# Reading a nanobody interface on 6-carboxy-5,6,7,8-tetrahydropterin synthase

The surface this nanobody covers on bacterial 6-carboxy-5,6,7,8-tetrahydropterin synthase is a patch of strands bordered by loops. Alanines and a glycine lie among histidines and other larger side chains.

Target sequence: MFELIIDTDFAAAHNLRGYKGQCENLHGHNWKVQVVLKSEKLDNLGMVIDFREAKKLIGDVTKKFDHTYLNDMEHFKAENPTTENISRMIYRELTSAMPSGIKVEKVTTWESDRCGATYFE

Starting nanobody: QLQLVESGGGLVQPGGSLRLSCEASGFTLSNQFNYWYRQAPGKQRELVAFIFDERLIIYADSVKGRFTISRDNAKNTVYLQMNSLRPEDTAIYYCVTFDKRTMSNELYWGKGTPVTVSS

Here is the predicted structure of the unmutated complex.
């Protein structure tokens, strides 16, 4: 079993509806995103997936968040764009986008250097 | 020492213009969120605008089309150009940014610059 770890980030604005405090007001973060992929097999070059391809697939998902107001996304009209919900949405979108034989193990999104949320299934 | 110094406030007639400046020292304003907030007498402080870069700029509905936020990275300075000023724009205007040296989501506030719009 092999695990691949890919880090990226995006900058976006959000607010948390119904939260009593600063987070109810519109503000932004540079979210760091860590994706862990897993597979049992390697290709004929000894790779699970080319990191350039993995970064493109992950980038295609994260670019939907990048430089946006998250609350305006259709998904986040029904639920607050919390770090937890962001991680879950990225996980599910990546799971749909990954090639056969490669699973998304978990997605961690950090709203700061010290505070992150992981989603896995 | 960390400082955000606002300037450019003052007394102006309705329909007039002011340009606020916020010069930062000890912070680097590029590649992070920079905000203008205001607080009118007897009111809660409210967001006026923020900028991450030229692709991510957001304004409060009450100031859209009248105010423009910008940043000069070489001068480490954020600006707020305020046009078509109205009496309801009277407030203390604050420059706000993240303090990267501390725990996440901690905001650093300038001392504010007062703006009065009155005939």

All structures and binding effects here are computed, and experiments would be needed to confirm them. Numbering runs sequentially along each chain, without an antibody scheme. Each mutant is compared with the parent sequence, the best design so far, and every replacement is in the binder.

## 1. L56Y

Q: Leu56 in CDR2 rests against target His67. What does L56Y do?

A: The mutant is predicted to bind more weakly. It has no reliable modelled pose, so crowding by the larger ring is only a guess.

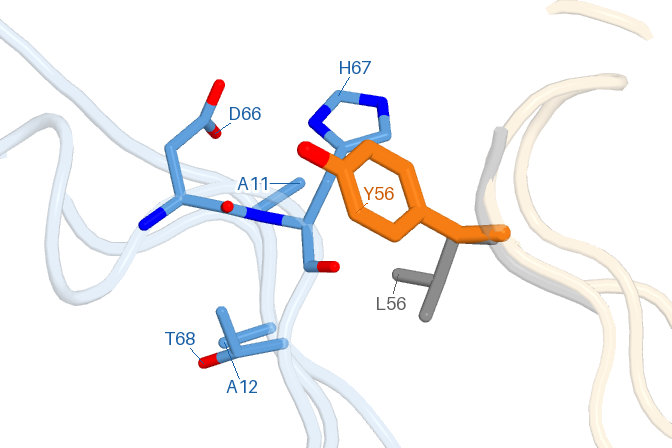
L56Y overlaid on the parent pose near target Asp66, His67 and Thr68, with the old side chain gray, the new one orange and target residues blue. Dashes in these pictures mark polar contacts in a single prediction; only those that persist from model to model count as bonds in the text.

## 2. F50W+L107I

Q: Phe50 in CDR2 lies against target Ala13 and Leu26, while Leu107 in CDR3 grazes target Gln22. How does F50W+L107I fare?

A: It is strongly disfavored by the calculation, and its placement is uncertain. Tryptophan may be too bulky, but either replacement could contribute.

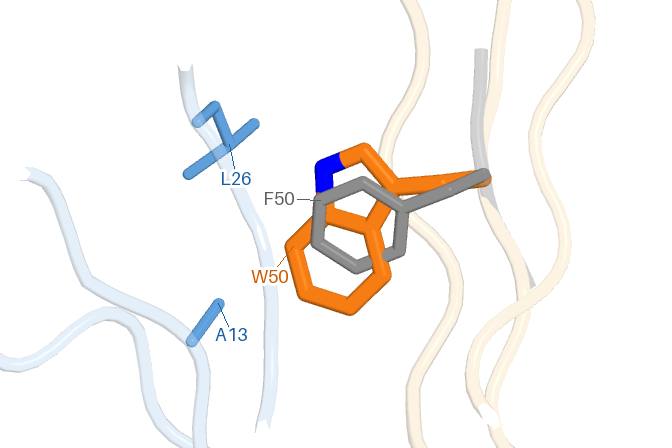
F50W beside target Ala13 and Leu26.

## 3. F52N

Q: Phe52 in CDR2 touches target Ala11, Asn30 and His67. What follows from F52N?

A: Predicted affinity is lower. No dependable pose emerges, but a small amide probably cannot cover the surface that the ring does.

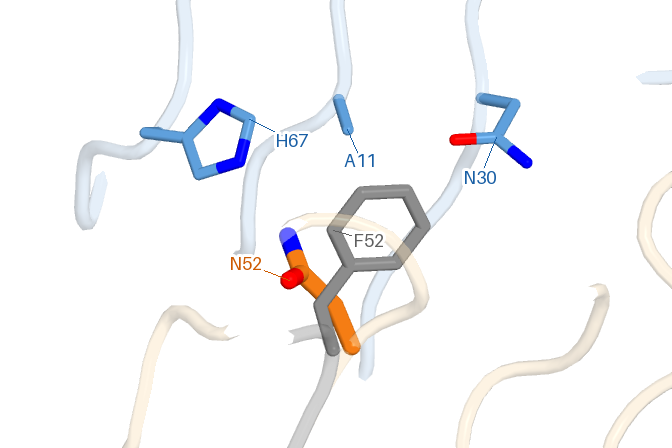
F52N overlaid on the parent pose near target Ala11, Asn30 and His67.

## 4. F50Y+S104E

Q: Phe50 contacts target Ala13 and Leu26, whereas Ser104 in CDR3 has no consistent partner. What about F50Y+S104E?

A: This mutant is predicted to bind much more weakly. With two replacements and no trustworthy pose, the effects of the hydroxyl and the charge cannot be separated.

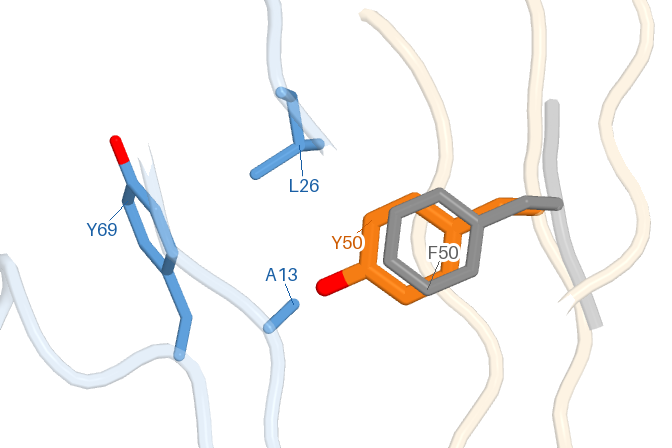
F50Y beside target Ala13, Leu26 and Tyr69.

## 5. F33W

Q: Phe33 in CDR1 covers target Ala12, Gly28 and His29. Does F33W change anything?

A: Predicted affinity is about the same. Tryptophan keeps those contacts, reaches target Ala11 and hydrogen-bonds to target Asn30. Binder Phe52 loses its contact with that asparagine, perhaps offsetting the gain. The parent sequence keeps Phe33.

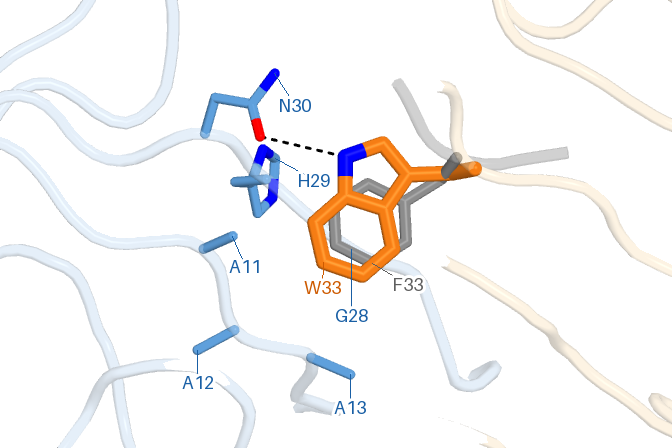
F33W among target Ala11, Ala12, Gly28, His29 and Asn30.

## 6. D53N+L56Q

Q: In CDR2, Asp53 hydrogen-bonds to target His67 and Leu56 leans on it. How does D53N+L56Q compare?

A: The calculation disfavors it and settles on no clear pose. Losing the charge, the hydrophobic contact or both may loosen the hold on the histidine.

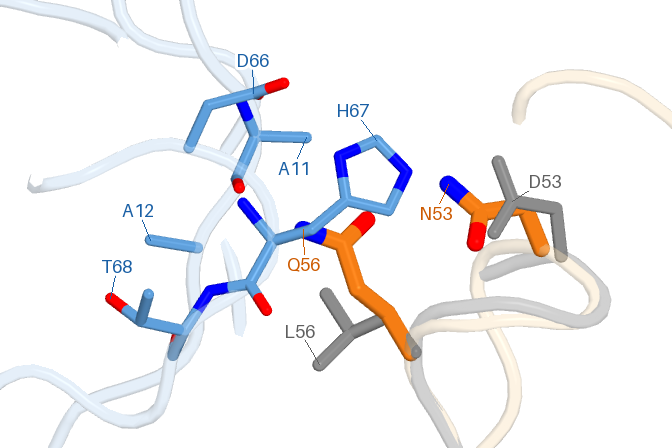
D53N+L56Q overlaid on the parent pose near target Asp66, His67 and Thr68.

## 7. F98L

Q: Phe98 in CDR3 sits over target Gly28. What happens with F98L?

A: The prediction is essentially unchanged, and the parent sequence stays. Leucine makes no lasting contact, while binder Ile58 gains one with target Tyr69. The ring at 98 appears dispensable.

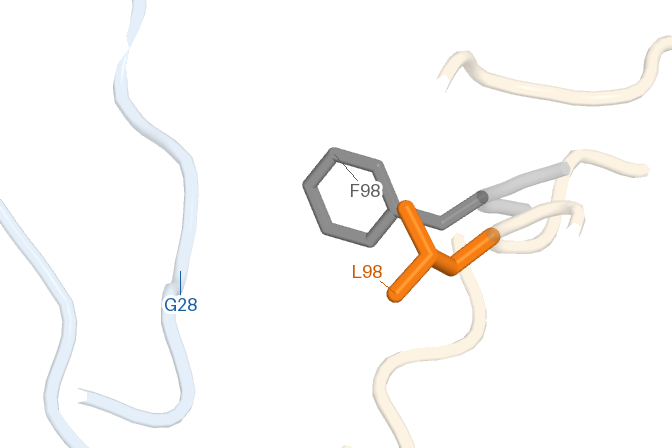
F98L near target Gly28.

## 8. K100L

Q: Lys100 in CDR3 has no regular contact with the target. Does K100L matter?

A: Predicted affinity stays level, so the replacement is not kept. Leucine also finds no partner. Binder Phe50 adds contacts with target His27 and Gly28, and binder Met103 with target Asp113, without evident benefit.

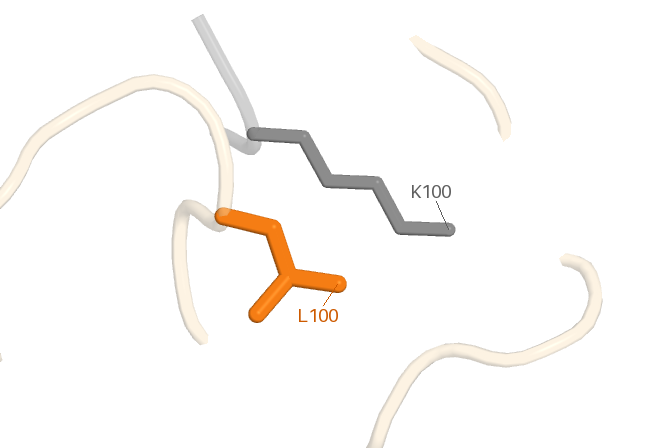
K100L, with no target residue close enough to draw.

## 9. F52Y+K100A

Q: Phe52 meets target Ala11, Asn30 and His67, while Lys100 remains unengaged. What does F52Y+K100A bring?

A: It is predicted to bind more tightly and becomes the parent sequence. Tyr52 still touches target Ala11 and His67 and hydrogen-bonds to Asn30, while binder Ala100 makes no stable contact. Either the new bond or the removal of a long, charged side chain might be responsible.

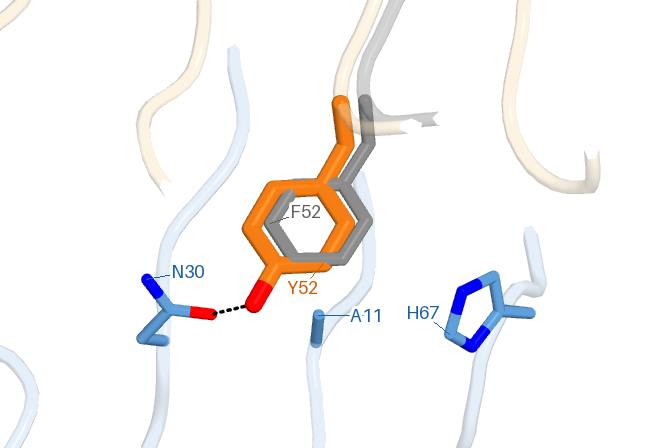
F52Y beside target Ala11, Asn30 and His67.

## 10. I58Y+F98Q

Q: Ile58 in CDR2 touches target Leu26, and Phe98 now lacks a consistent partner. Where does I58Y+F98Q land?

A: The calculation favors it, and both replacements carry forward. Tyr58 stays on target Leu26, Gln98 brushes target Gly28 and His29, and binder Phe33 reaches target Ala11. A broader ring by the leucine or a polar group by the strand could help, though neither is tested alone.

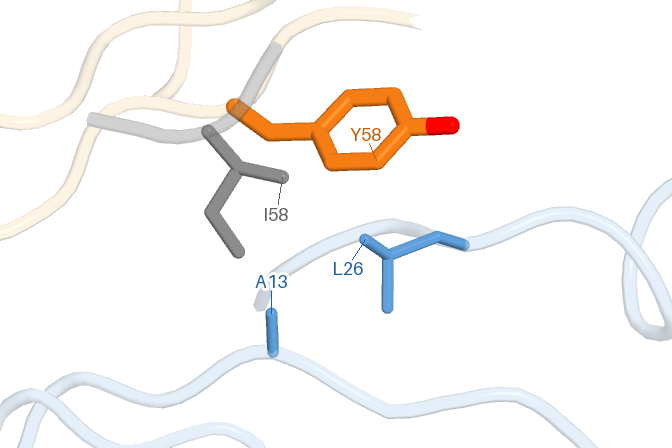
I58Y near target Ala13 and Leu26.

## 11. F50Y

Q: Phe50 still rests on target Ala13 and Leu26. What does F50Y do by itself?

A: Predicted affinity is far lower. Tyrosine keeps both contacts and binder Asn105 gains packing against target His29, so the contacts do not explain the drop. Burying a hydroxyl among nonpolar groups is a plausible cost.

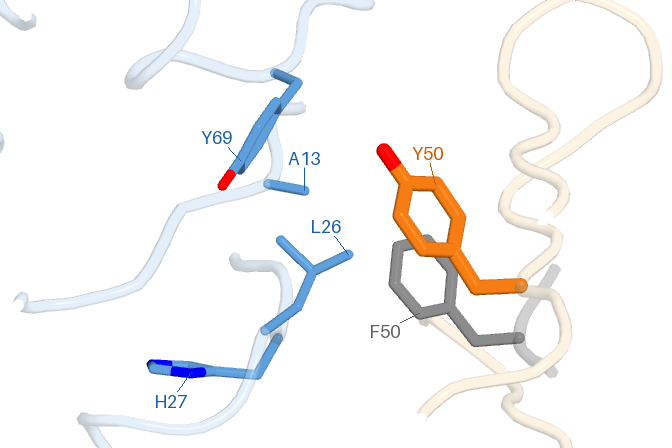
F50Y among target Ala13, Leu26, His27 and Tyr69.

## 12. Y52F

Q: Tyr52 touches target Ala11, Asn30 and His67 and hydrogen-bonds to the asparagine. What if Y52F removes its hydroxyl?

A: Predicted affinity is higher, making this the parent sequence. Phe52 retains target Ala11 and His67, and binder Leu56 gains target Ala13 and Thr68. Target Asn30 now bonds to the backbone of binder Ala100 instead of binder Asn31. The hydroxyl seems unhelpful here, which suggests, without proving, that K100A drove the gain in mutant 9.

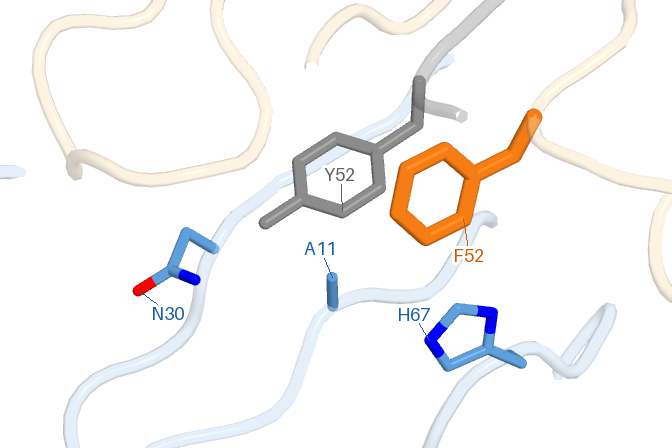
Y52F beside target Ala11, Asn30 and His67.

## 13. R55N

Q: Arg55 in CDR2 lies along target His67 and hydrogen-bonds to it. How does R55N fare?

A: Much weaker binding is predicted. Asparagine only skims the histidine, probably because it is too short. Binder Leu56 also loses target Ala13, Thr68 and Tyr69, and new contacts with target Ala11 and Asn30 apparently do not compensate.

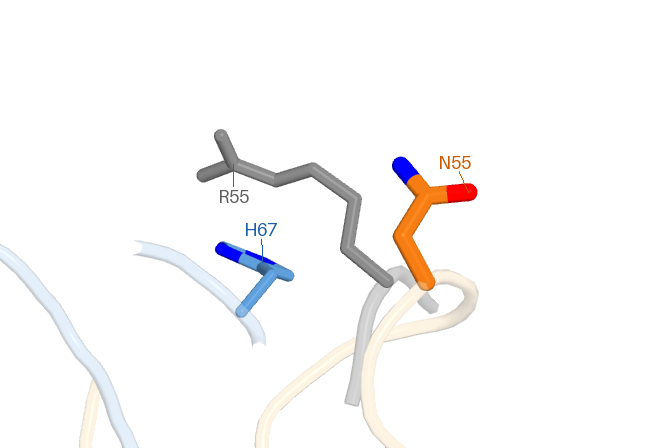
R55N near target His67, with the parent binder overlaid on the new pose.

## 14. M103F

Q: Met103 in CDR3 nestles among target Lys32, Trp110, Ser112 and Asp113. What comes of M103F?

A: It is disfavored by the calculation. The ring touches the same residues, leaving the cause unclear. Flexible methionine may simply fit their shape better.

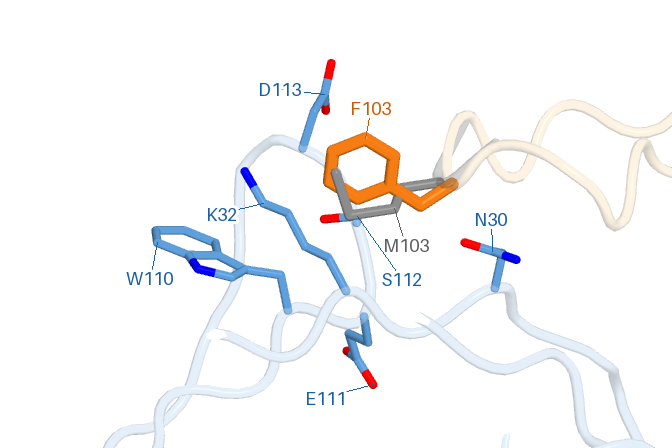
M103F among target Lys32, Trp110, Ser112 and Asp113.

## 15. F50V+D53E

Q: Phe50 spans target Ala13 and Leu26, and Asp53 hydrogen-bonds to target His67. What is the effect of F50V+D53E?

A: The mutant is predicted to bind more weakly. Valine reaches only target Leu26. Glutamate touches target His67, but neither it nor binder Arg55 hydrogen-bonds there. Reduced packing and lost bonds could both contribute.

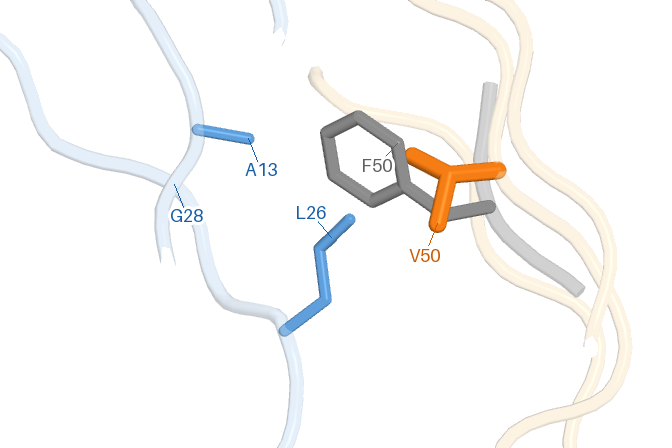
F50V near target Ala13, Leu26 and Gly28.

## 16. Y58W+M103E

Q: Tyr58 contacts target Leu26 and Tyr69, and Met103 occupies the patch around target Trp110. What about Y58W+M103E?

A: The calculation strongly disfavors it. The pose shifts, Trp58 keeps only target Leu26, and Glu103 disengages. The bond from binder Ala100 to target Asn30 also disappears. A carboxylate may be unwelcome near target Asp113, although the tryptophan could share the blame.

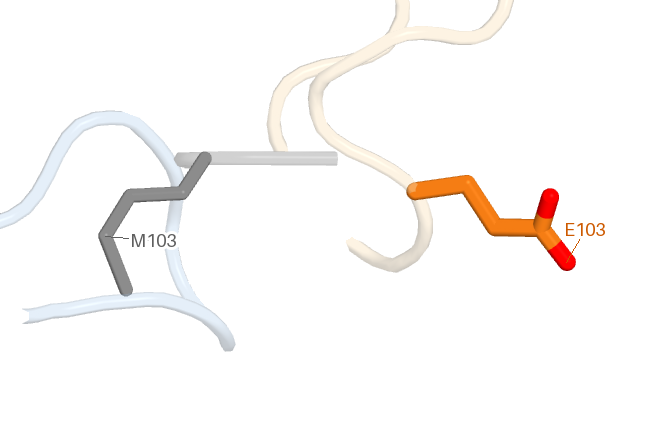
M103E, with the parent binder overlaid on the new pose and no target residue close enough to draw.

## 17. F52Q

Q: Phe52 now lies against target Ala11 and His67. How does F52Q compare?

A: Predicted affinity is lower. In a shifted pose, glutamine touches target Ala11 and hydrogen-bonds to Asn30 and His67. Other contacts form too, but binder Leu56 loses target Ala13, Thr68 and Tyr69. As with asparagine, an amide seems a poor substitute for the ring.

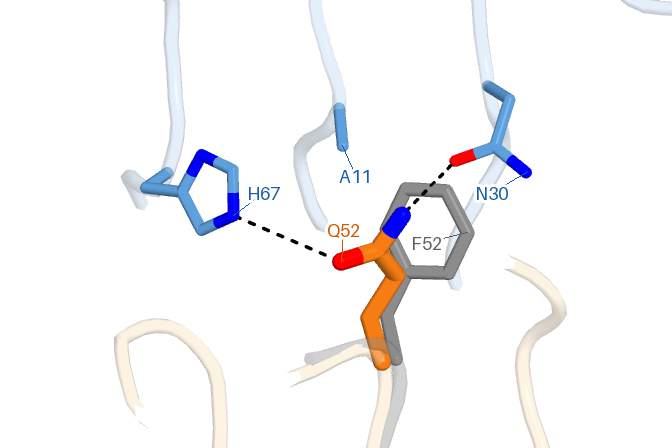
F52Q near target Ala11, Asn30 and His67, with the parent binder overlaid on the new pose.

## 18. D53S

Q: Asp53 hydrogen-bonds to target His67. What does D53S do?

A: The calculation shows little difference, and Asp53 stays. Serine preserves the bond, although binder Arg55 loses its own to that histidine. A negative charge at 53 appears unnecessary.

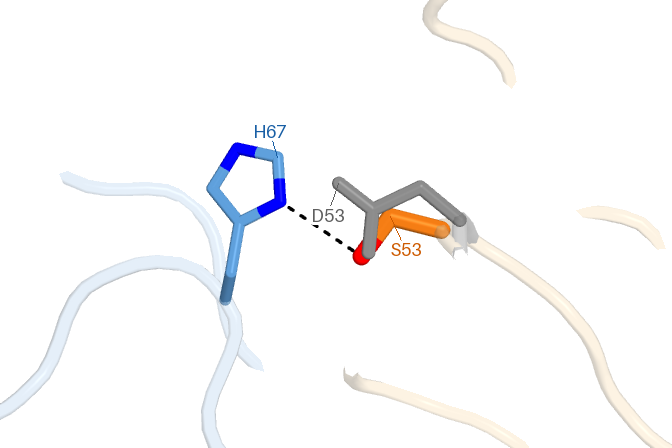
D53S beside target His67.

## What the predictions favor

The best design is mutant 12, which carries I58Y+F98Q+K100A and is predicted to bind far more tightly than the start, with a confidently modelled interface.

Final sequence: QLQLVESGGGLVQPGGSLRLSCEASGFTLSNQFNYWYRQAPGKQRELVAFIFDERLIYYADSVKGRFTISRDNAKNTVYLQMNSLRPEDTAIYYCVTQDARTMSNELYWGKGTPVTVSS

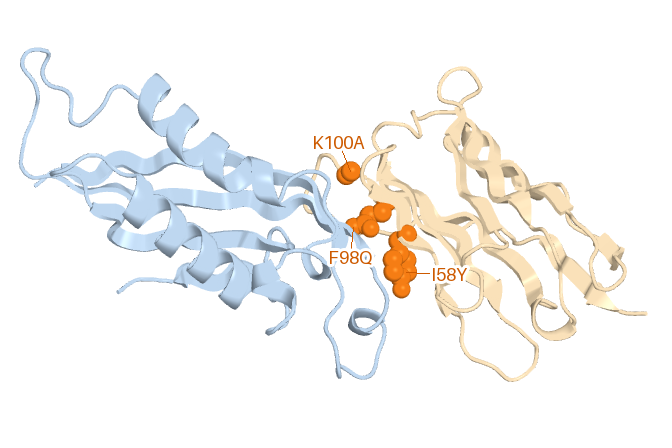
The final complex, with the target pale blue, the binder pale orange and side chains that differ from the start as orange spheres.

The predictions favor nonpolar packing over the target's alanine strand and Leu26, supplied by binder Phe33, Leu47, Phe50, Phe52 and Leu56. Position 50 looks especially selective, since every mutant altering it is disfavored. Position 52 prefers a plain aromatic ring and 56 prefers leucine to tyrosine, while 33 tolerates tryptophan.

Around this core, they favor a long arginine at 55 and a short hydrogen-bonding residue at 53 against target His67, with flexible methionine at 103 beside target Trp110. Binder Tyr58 and Gln98 are favored as a pair. In the final model, binder Tyr35 and Gln98 bond to the backbone of target Gly28, binder Asn105 to target His29, and the backbone of binder Ala100 to target Asn30.

The predictions argue against a hydroxyl at 50, amides at 52, shortening 55 to asparagine, and a rigid ring or probably an acid at 103. On this surface, they generally favor keeping hydrophobic packing over trading it for extra hydrogen bonds.